Interviewer: Which surface of the target does this minibinder cover? The target is a peptidase S24/S26A/S26B/S26C domain-containing protein from Mucilaginibacter.

Target sequence: MVVKVYKRGELHPGRPLAGFWVHAAFESPGTDYEEDRISLDDYVGTHPNAIYYARVVGDCMEYSGIEDSDLLVVDKSLKPVNGDVIIGVLNDSHLLACYIEFEGKRYLMPDNPKYAPHLINEYDRFTIEGVVPHSVLNQRRQNNVRVNRLQQLLRIVRTSLSA

Starting binder: NNLRFYLEMLKELEKAFRKKVKKGEKISEDTLIVILIIIVFAERQIEYVEEEEAEEMSEEEYEEFEEIAKELKEIIERLKKEIKEYAKKQ

A model of the two together, with the target as the first chain:
């Protein structure tokens, strides 16, 4: 599994944040909040020299909601805690995994049953490059995923319309 | 084999959990989170193998899978019960 790493660019002054809450189920909570501006750079991290961006290659963390081509925010200033998603270098290869440390043992856990977990041993060269507190999912790409879950039905519908 | 990996982890986690409970030590939230994460991974692995790989298995491979899956399910249910009992006593 491979990621592409990008440096954080220039900080931006922010963009308007809506002064209302969007209700997930079409019901309003009854109160609105006013906020003037938000910067995505400030939202995802406050240490400009500790923040990187990385692009996901593959699907090793799919069940964490991280998909191929997603953008990751990587923060080197965070100490990993159990359950964190991290970018590491294992034997000269970059990886993305859920990190578990327990009773002196370190585990690299893909969040996808297609991939094998790894217990770091004494022969491994391993460093944590940063913790991934945020990922950016392209919702327009998600429309294809939602439709793909109904692929069988979609084929039936398309065949009927072509007849 | 991913199922054996998770089984080994859960055995170590159960041993550590029971040791702390026996000593009357407080179980950290971090320890509980680790146990729950591995339970989730193990349950998903069982489901994945049954749904995506079982049809391609030989009879011998499937029997091995079922044996490991049974052992995993037993330790998972036992851990869930032990965690619930611990939480009630807090």
């Amino acid at each position: 599994m491979v990621v592409k790493v990008y440096k954080r660019g220039e900080l931006h002054p922010g963009r308007p944040l809506a002064g209302f809450w969007v209700h997930a189920a079409f019901e309003s909570p009854g109160t609105d909040y006013e906020e003037d501006r938000i910067s995505l750079d400030d939202y995802v991290g406050t240490h400009p020299n500790a923040i990187y961006y990385a692009r996901v290659v593959g699907d090793c963390m799919e069940y964490s909601g991280i998909e191929d081509s997603d953008l990751l925010v990587v923060d080197k200033s965070l100490k990993p805690v159990n359950g964190d998603v991290i970018i590491g270098v294992l034997n000269d290869s970059h990886l993305l995994a859920c990190y578990i440390e327990f009773e002196g043992k370190r585990y690299l856990m893909p969040d996808n049953p297609k991939y094998a977990p790894h217990l770091i041993n004494e022969y491994d060269r391993f460093t944590i490059e940063g913790v991934v507190p945020h990922s950016v999912l392209n919702q327009r790409r998600q429309n294809n995923v939602r439709v793909n879950r109904l692929q069988q039905l979609l084929r039936i519908v398309r065949t009927s319309l072509s007849a | 084999n991913n199922l054996r990996f998770y089984l080994e982890m859960l055995k170590e986690l159960e041993k550590a959990f029971r040791k702390k409970v026996k000593k009357g030590e407080k179980i950290s939230e971090d320890t509980l989170i680790v146990i729950l994460i591995i339970i989730v991974f193990a349950e998903r692995q069982i489901e994945y193998v049954e749904e995506e790989e079982a049809e391609e298995m030989s009879e011998e491979e499937y029997e091995e899978f079922e044996e490991i899956a049974k052992e995993l399910k037993e330790i998972i249910e036992r851990l869930k019960k032990e965690i619930k009992e611990y939480a009630k006593k807090q």

Designer: Two binder helices cover the target's strands around I100, F102, Y107 and M109, plus neighboring loops, including D111 through P117. All structures and binding effects here are predicted, not measured.

Interviewer: What is the expected affinity change for the A16K/I33M variant?

Designer: None to speak of, so the parent sequence stays. In the first helix, K16 keeps alanine's contact with target F102 and adds a salt bridge to E103, but binder E12 loses its hydrogen bond to target Y107. Position 33, in the second helix, makes no lasting contact either way.

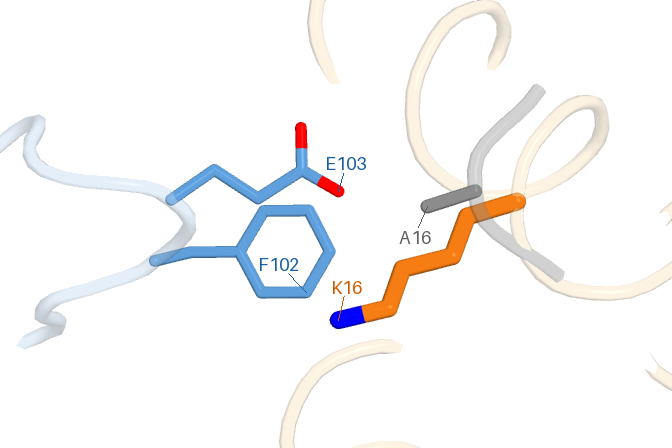
A16K beside target F102 and E103, with the old side chain gray, the new one orange and target residues blue. Here and below, any dashes link polar atoms that lie close in one sampled model; the text goes by what most predictions agree on, which may be fewer bonds.

Interviewer: Does N2T/E12G cost us anything in binding?

Designer: No, predicted binding holds, though neither mutation is kept. In the first helix, T2 touches only target P117, giving up asparagine's hydrogen bonds to the P113 and Y115 backbone. G12 drops the salt bridge to target K105. Those polar links seem dispensable here.

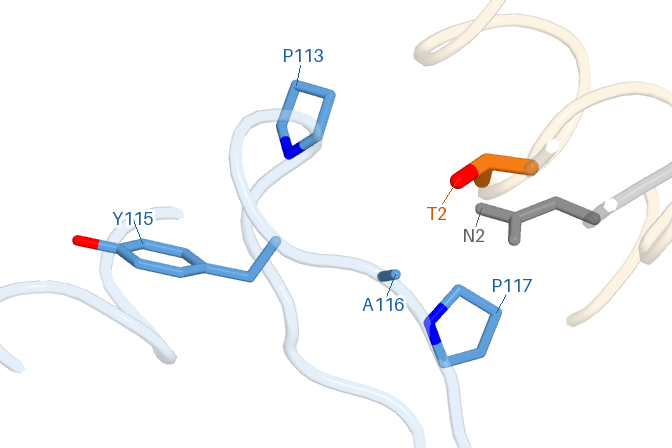
N2T with target P113, Y115, A116 and P117.

Interviewer: How does binding shift, if at all, with F5A/F41L?

Designer: Sharply downward in the prediction, with no reliable placement of the binder. F5, in the first helix, lies against target Y107, P117, H118 and L119; F41, in the second, meets C98, M109 and D111. Shrinking both probably removes too much hydrophobic contact.

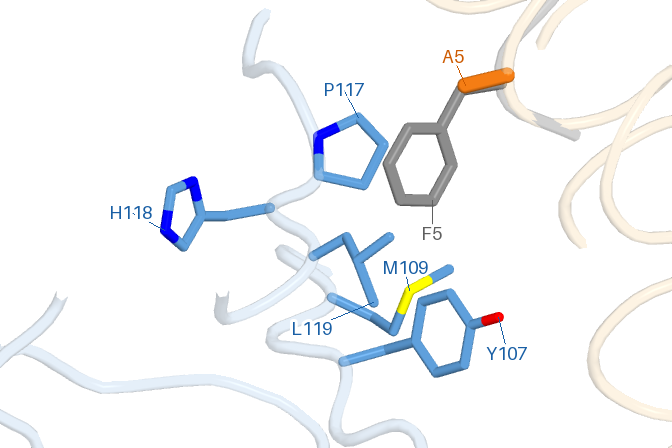
F5A overlaid on the parent pose, with target Y107, M109, P117, H118 and L119.

Interviewer: Is binding impaired by I33F/Q45F?

Designer: Yes, it is predicted to weaken. F33 only grazes target N82 and G83. Further along the second helix, F45 still touches target P113 but cannot make glutamine's hydrogen bond to its backbone. Either mutation could be responsible.

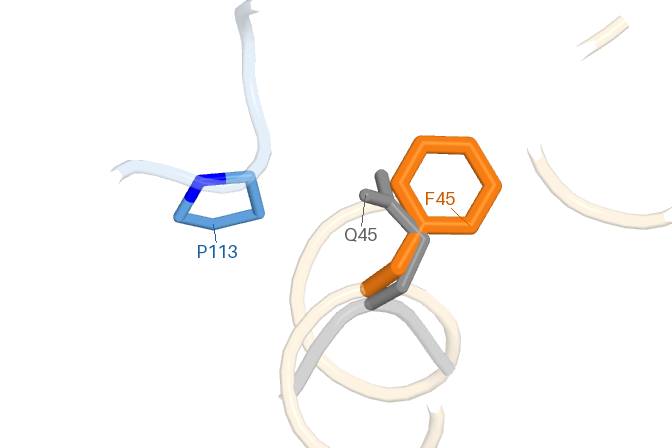
Q45F with target P113.

Interviewer: What affinity change is expected for I37S/Q45F?

Designer: A large decrease, and the binder's position becomes uncertain. Second-helix I37 rests against target I100, and serine is small and polar. Since the previous variant stays docked with F45, losing that isoleucine plausibly adds to the damage.

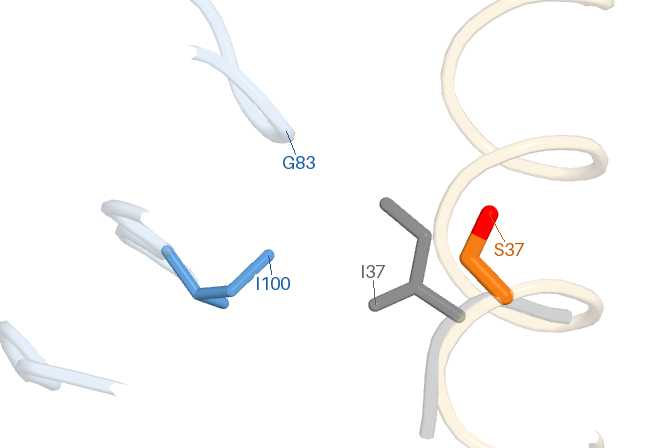
I37S overlaid on the parent pose, with target G83 and I100.

Interviewer: Is there any binding cost to M9F/F41L?

Designer: Yes, a heavy predicted loss, with no trustworthy pose. First-helix M9 contacts target Y107 and M109, and F41 also meets M109, so both mutations alter one hydrophobic patch. L41 appears in two such losses, making it a suspect.

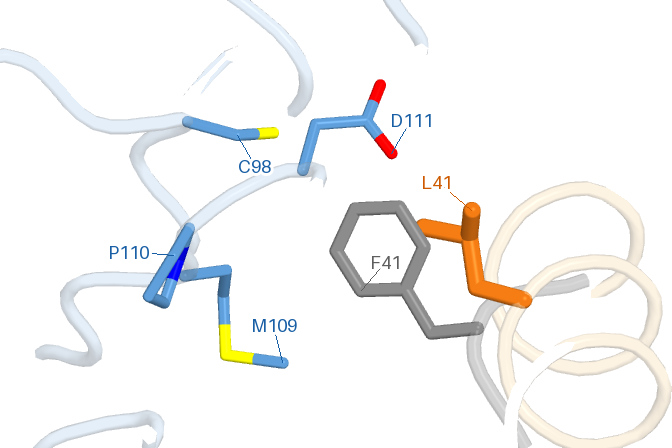
F41L overlaid on the parent pose, with target C98, M109, P110 and D111.

Interviewer: Which way, if any, does A16H/Q45S shift binding?

Designer: Upward, by prediction, and this becomes the parent sequence. H16 keeps the contact with target F102 and adds a hydrogen bond to E103, while S45 loses its bond to P113. Histidine's ring suits an aromatic neighbor beside an acid, so it may supply the gain, though it isn't isolated.

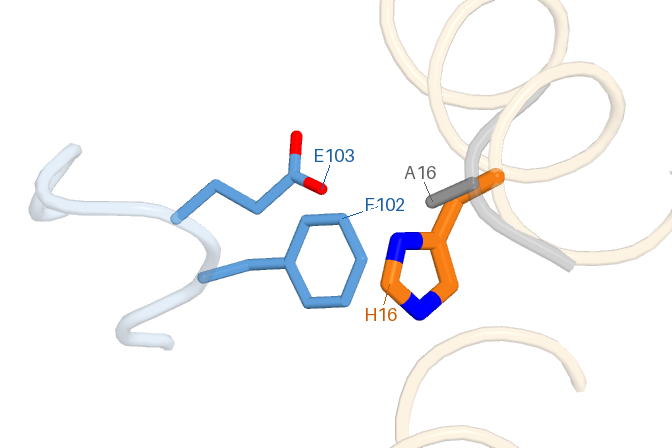
A16H with target F102 and E103.

Interviewer: Does M9F/F41M impair binding?

Designer: Not at all; modelled binding improves, and both mutations join the parent sequence. F9 lies against target Y107 but leaves M109. M41 retains phenylalanine's contacts with C98, M109 and D111, while binder I37 eases away from target I100. Flexible methionine may fit where branched leucine doesn't, although the parent sequence has also changed since M9F/F41L.

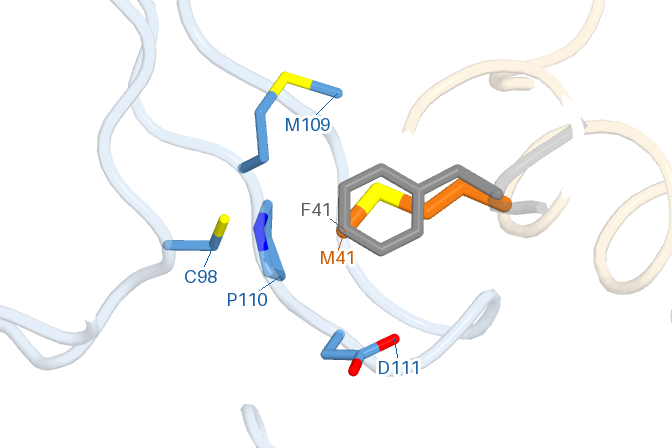
F41M with target C98, M109, P110 and D111.

Interviewer: What should I37W/R44M do to affinity?

Designer: Lower it greatly, in the model. W37 reaches target C98 and I100, but binder M41 loses its contacts, perhaps crowded out. In the same helix, M44 still touches target Y63 yet lacks the charge for arginine's salt bridge to D111.

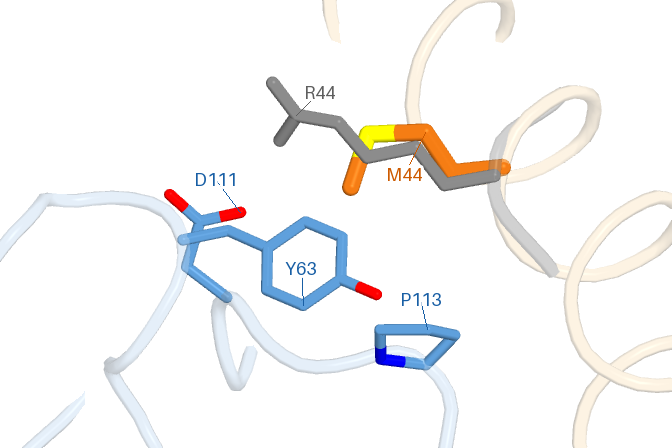
R44M with target Y63, D111 and P113.

Interviewer: Does N2V/V34M cost any binding?

Designer: Yes, a loss is predicted. V2 touches only target A116 and makes no hydrogen bonds. Second-helix M34 adds target F102 to valine's contacts with N82 and I100, but binder D30 lets go of N82. Because N2T/E12G tolerates losing the asparagine, I suspect methionine's extra length.

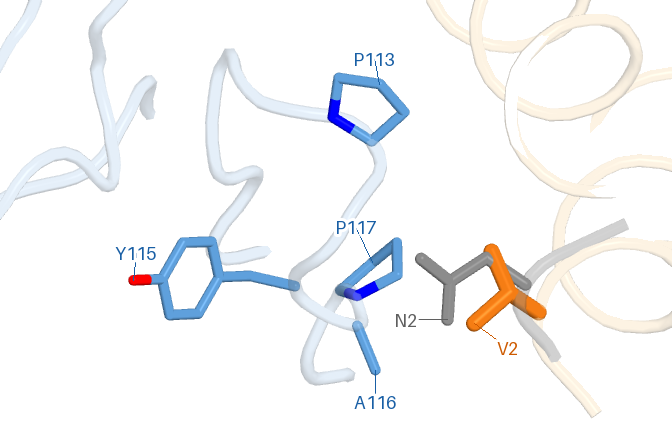
N2V with target P113, Y115, A116 and P117.

Interviewer: Can you tell me whether binding shifts with K19R/S45Q?

Designer: Computed binding shifts upward, giving a new parent sequence. First-helix R19 forms a salt bridge to target E103, where lysine has no stable contact, and Q45 restores the hydrogen bond to the P113 backbone. Either could outweigh binder F5 slipping off target L119.

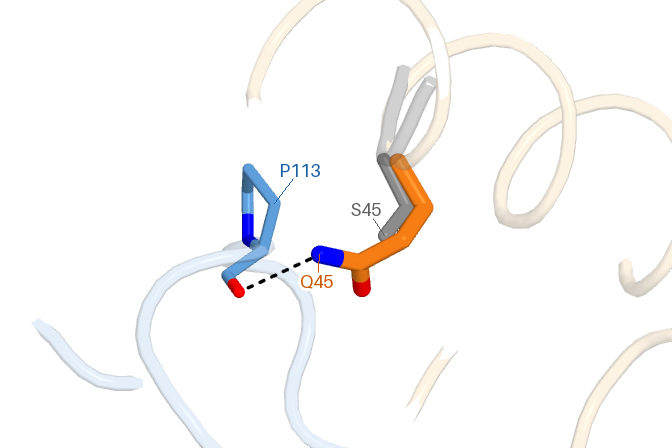
S45Q with target P113.

Interviewer: Is binding weakened by I33Y/R44Q?

Designer: Yes, severely in the prediction, and the binder moves. Y33 loses isoleucine's glancing contact with target N82. Q44 gives up arginine's contacts with Y63 and P113 and its salt bridge to D111, again suggesting that the charge matters.

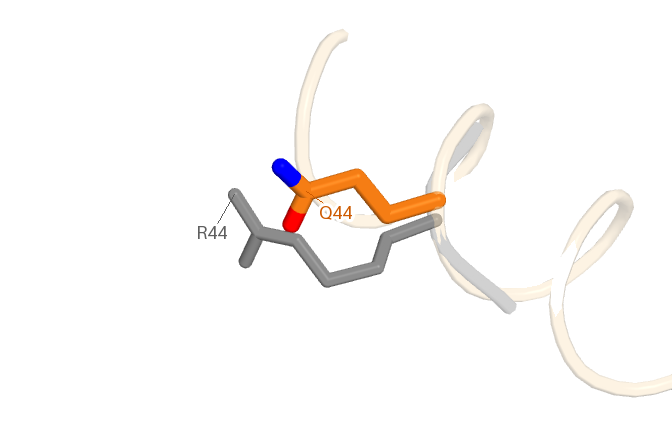
R44Q, with the parent binder overlaid on the new pose and no target residue close enough to draw.

Interviewer: What is the expected affinity change with E12M/D30S?

Designer: Hardly any, so the parent sequence stands. M12 trades the salt bridge to target K105 for contact with F102. Early in the second helix, S30 preserves aspartate's hydrogen bond to target N82, so a small polar group may suffice.

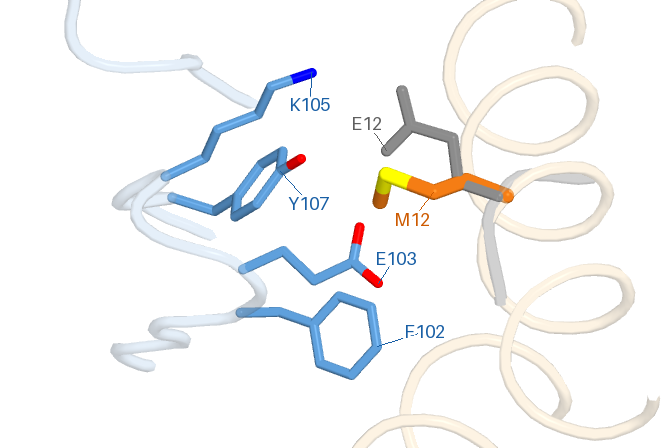
E12M with target F102, E103, K105 and Y107.

Interviewer: Do we give up any binding with R44K/Y48I?

Designer: Yes, a great deal by prediction, and no dependable pose emerges. Lysine keeps the charge but lacks arginine's broad, flat tip, which may matter beside target Y63 and D111. I48 also removes a second-helix ring that lies against target P113 and K114, so the cause is unresolved.

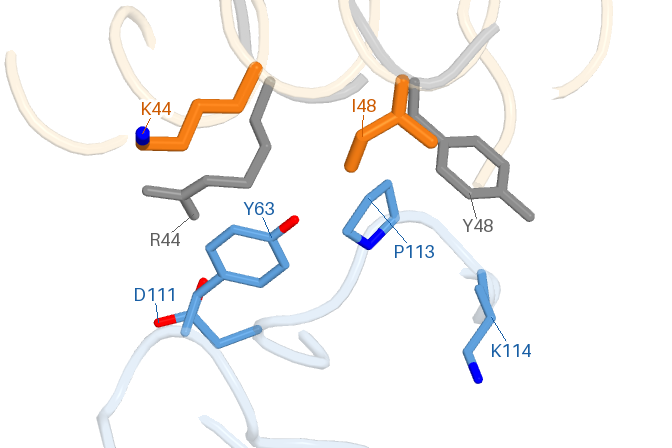
R44K/Y48I overlaid on the parent pose, with target Y63, D111, P113 and K114.

Interviewer: How, if at all, does F9M/H16A move binding?

Designer: Steeply downward in the model, leaving the pose uncertain. The mutations remove the rings against target Y107 and F102, along with the hydrogen bond to E103. Yet the starting binder docks with M9 and A16, so those contacts don't fully explain the drop.

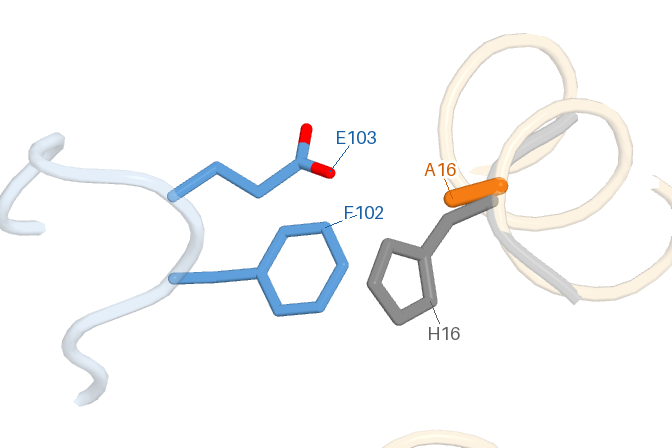
H16A overlaid on the parent pose, with target F102 and E103.

Interviewer: Does F5V/Q45I impair binding?

Designer: Yes, predicted binding falls a long way. V5 retains target P117 but no longer reaches Y107 or M109. I45 touches P113 without the hydrogen bond, and binder R44 loses contact with that proline. Missing aromatic bulk at position 5 plausibly contributes.

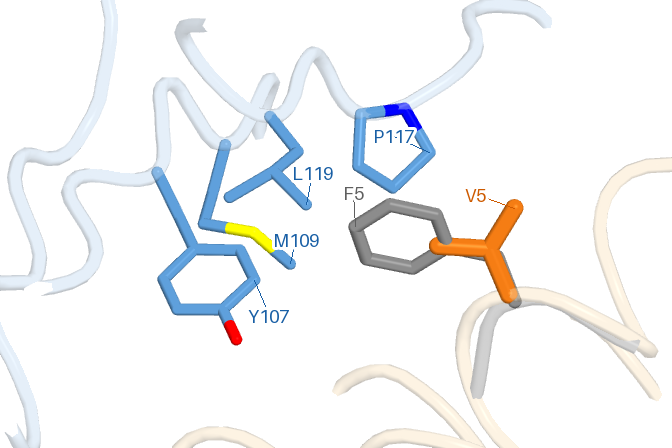
F5V with target Y107, M109, P117 and L119.

Interviewer: Which design comes out best overall?

Designer: The one carrying M9F/A16H/K19R/F41M, with Q45 restored. It is predicted to bind far better than the starting binder, with a confidently modelled interface.

Final binder: NNLRFYLEFLKELEKHFRRKVKKGEKISEDTLIVILIIIVMAERQIEYVEEEEAEEMSEEEYEEFEEIAKELKEIIERLKKEIKEYAKKQ

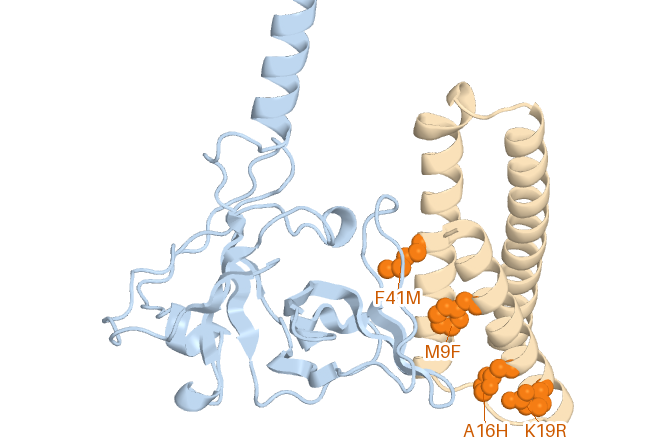
The final complex, with the target pale blue, the binder pale orange and side chains that differ from the start as orange spheres.

Interviewer: So what does this target want from a binder?

Designer: The predictions favor a hydrophobic center with polar partners around it, though paired mutations leave individual credit uncertain. On the first helix, that means aromatic F5 and F9 against target Y107, with H16 by F102 and both H16 and R19 engaging E103. On the second, they favor modest aliphatic residues at 34 and 37 near target I100, methionine at 41 against C98 and M109, arginine at 44 for D111, and Q45 and Y48 along P113.

Binder positions 12 and 30 look more forgiving. The predictions argue against shrinking F5, putting leucine at 41 or replacing R44. They also discourage serine or tryptophan at 37, aromatics at 33, and hydrophobic replacements for Q45.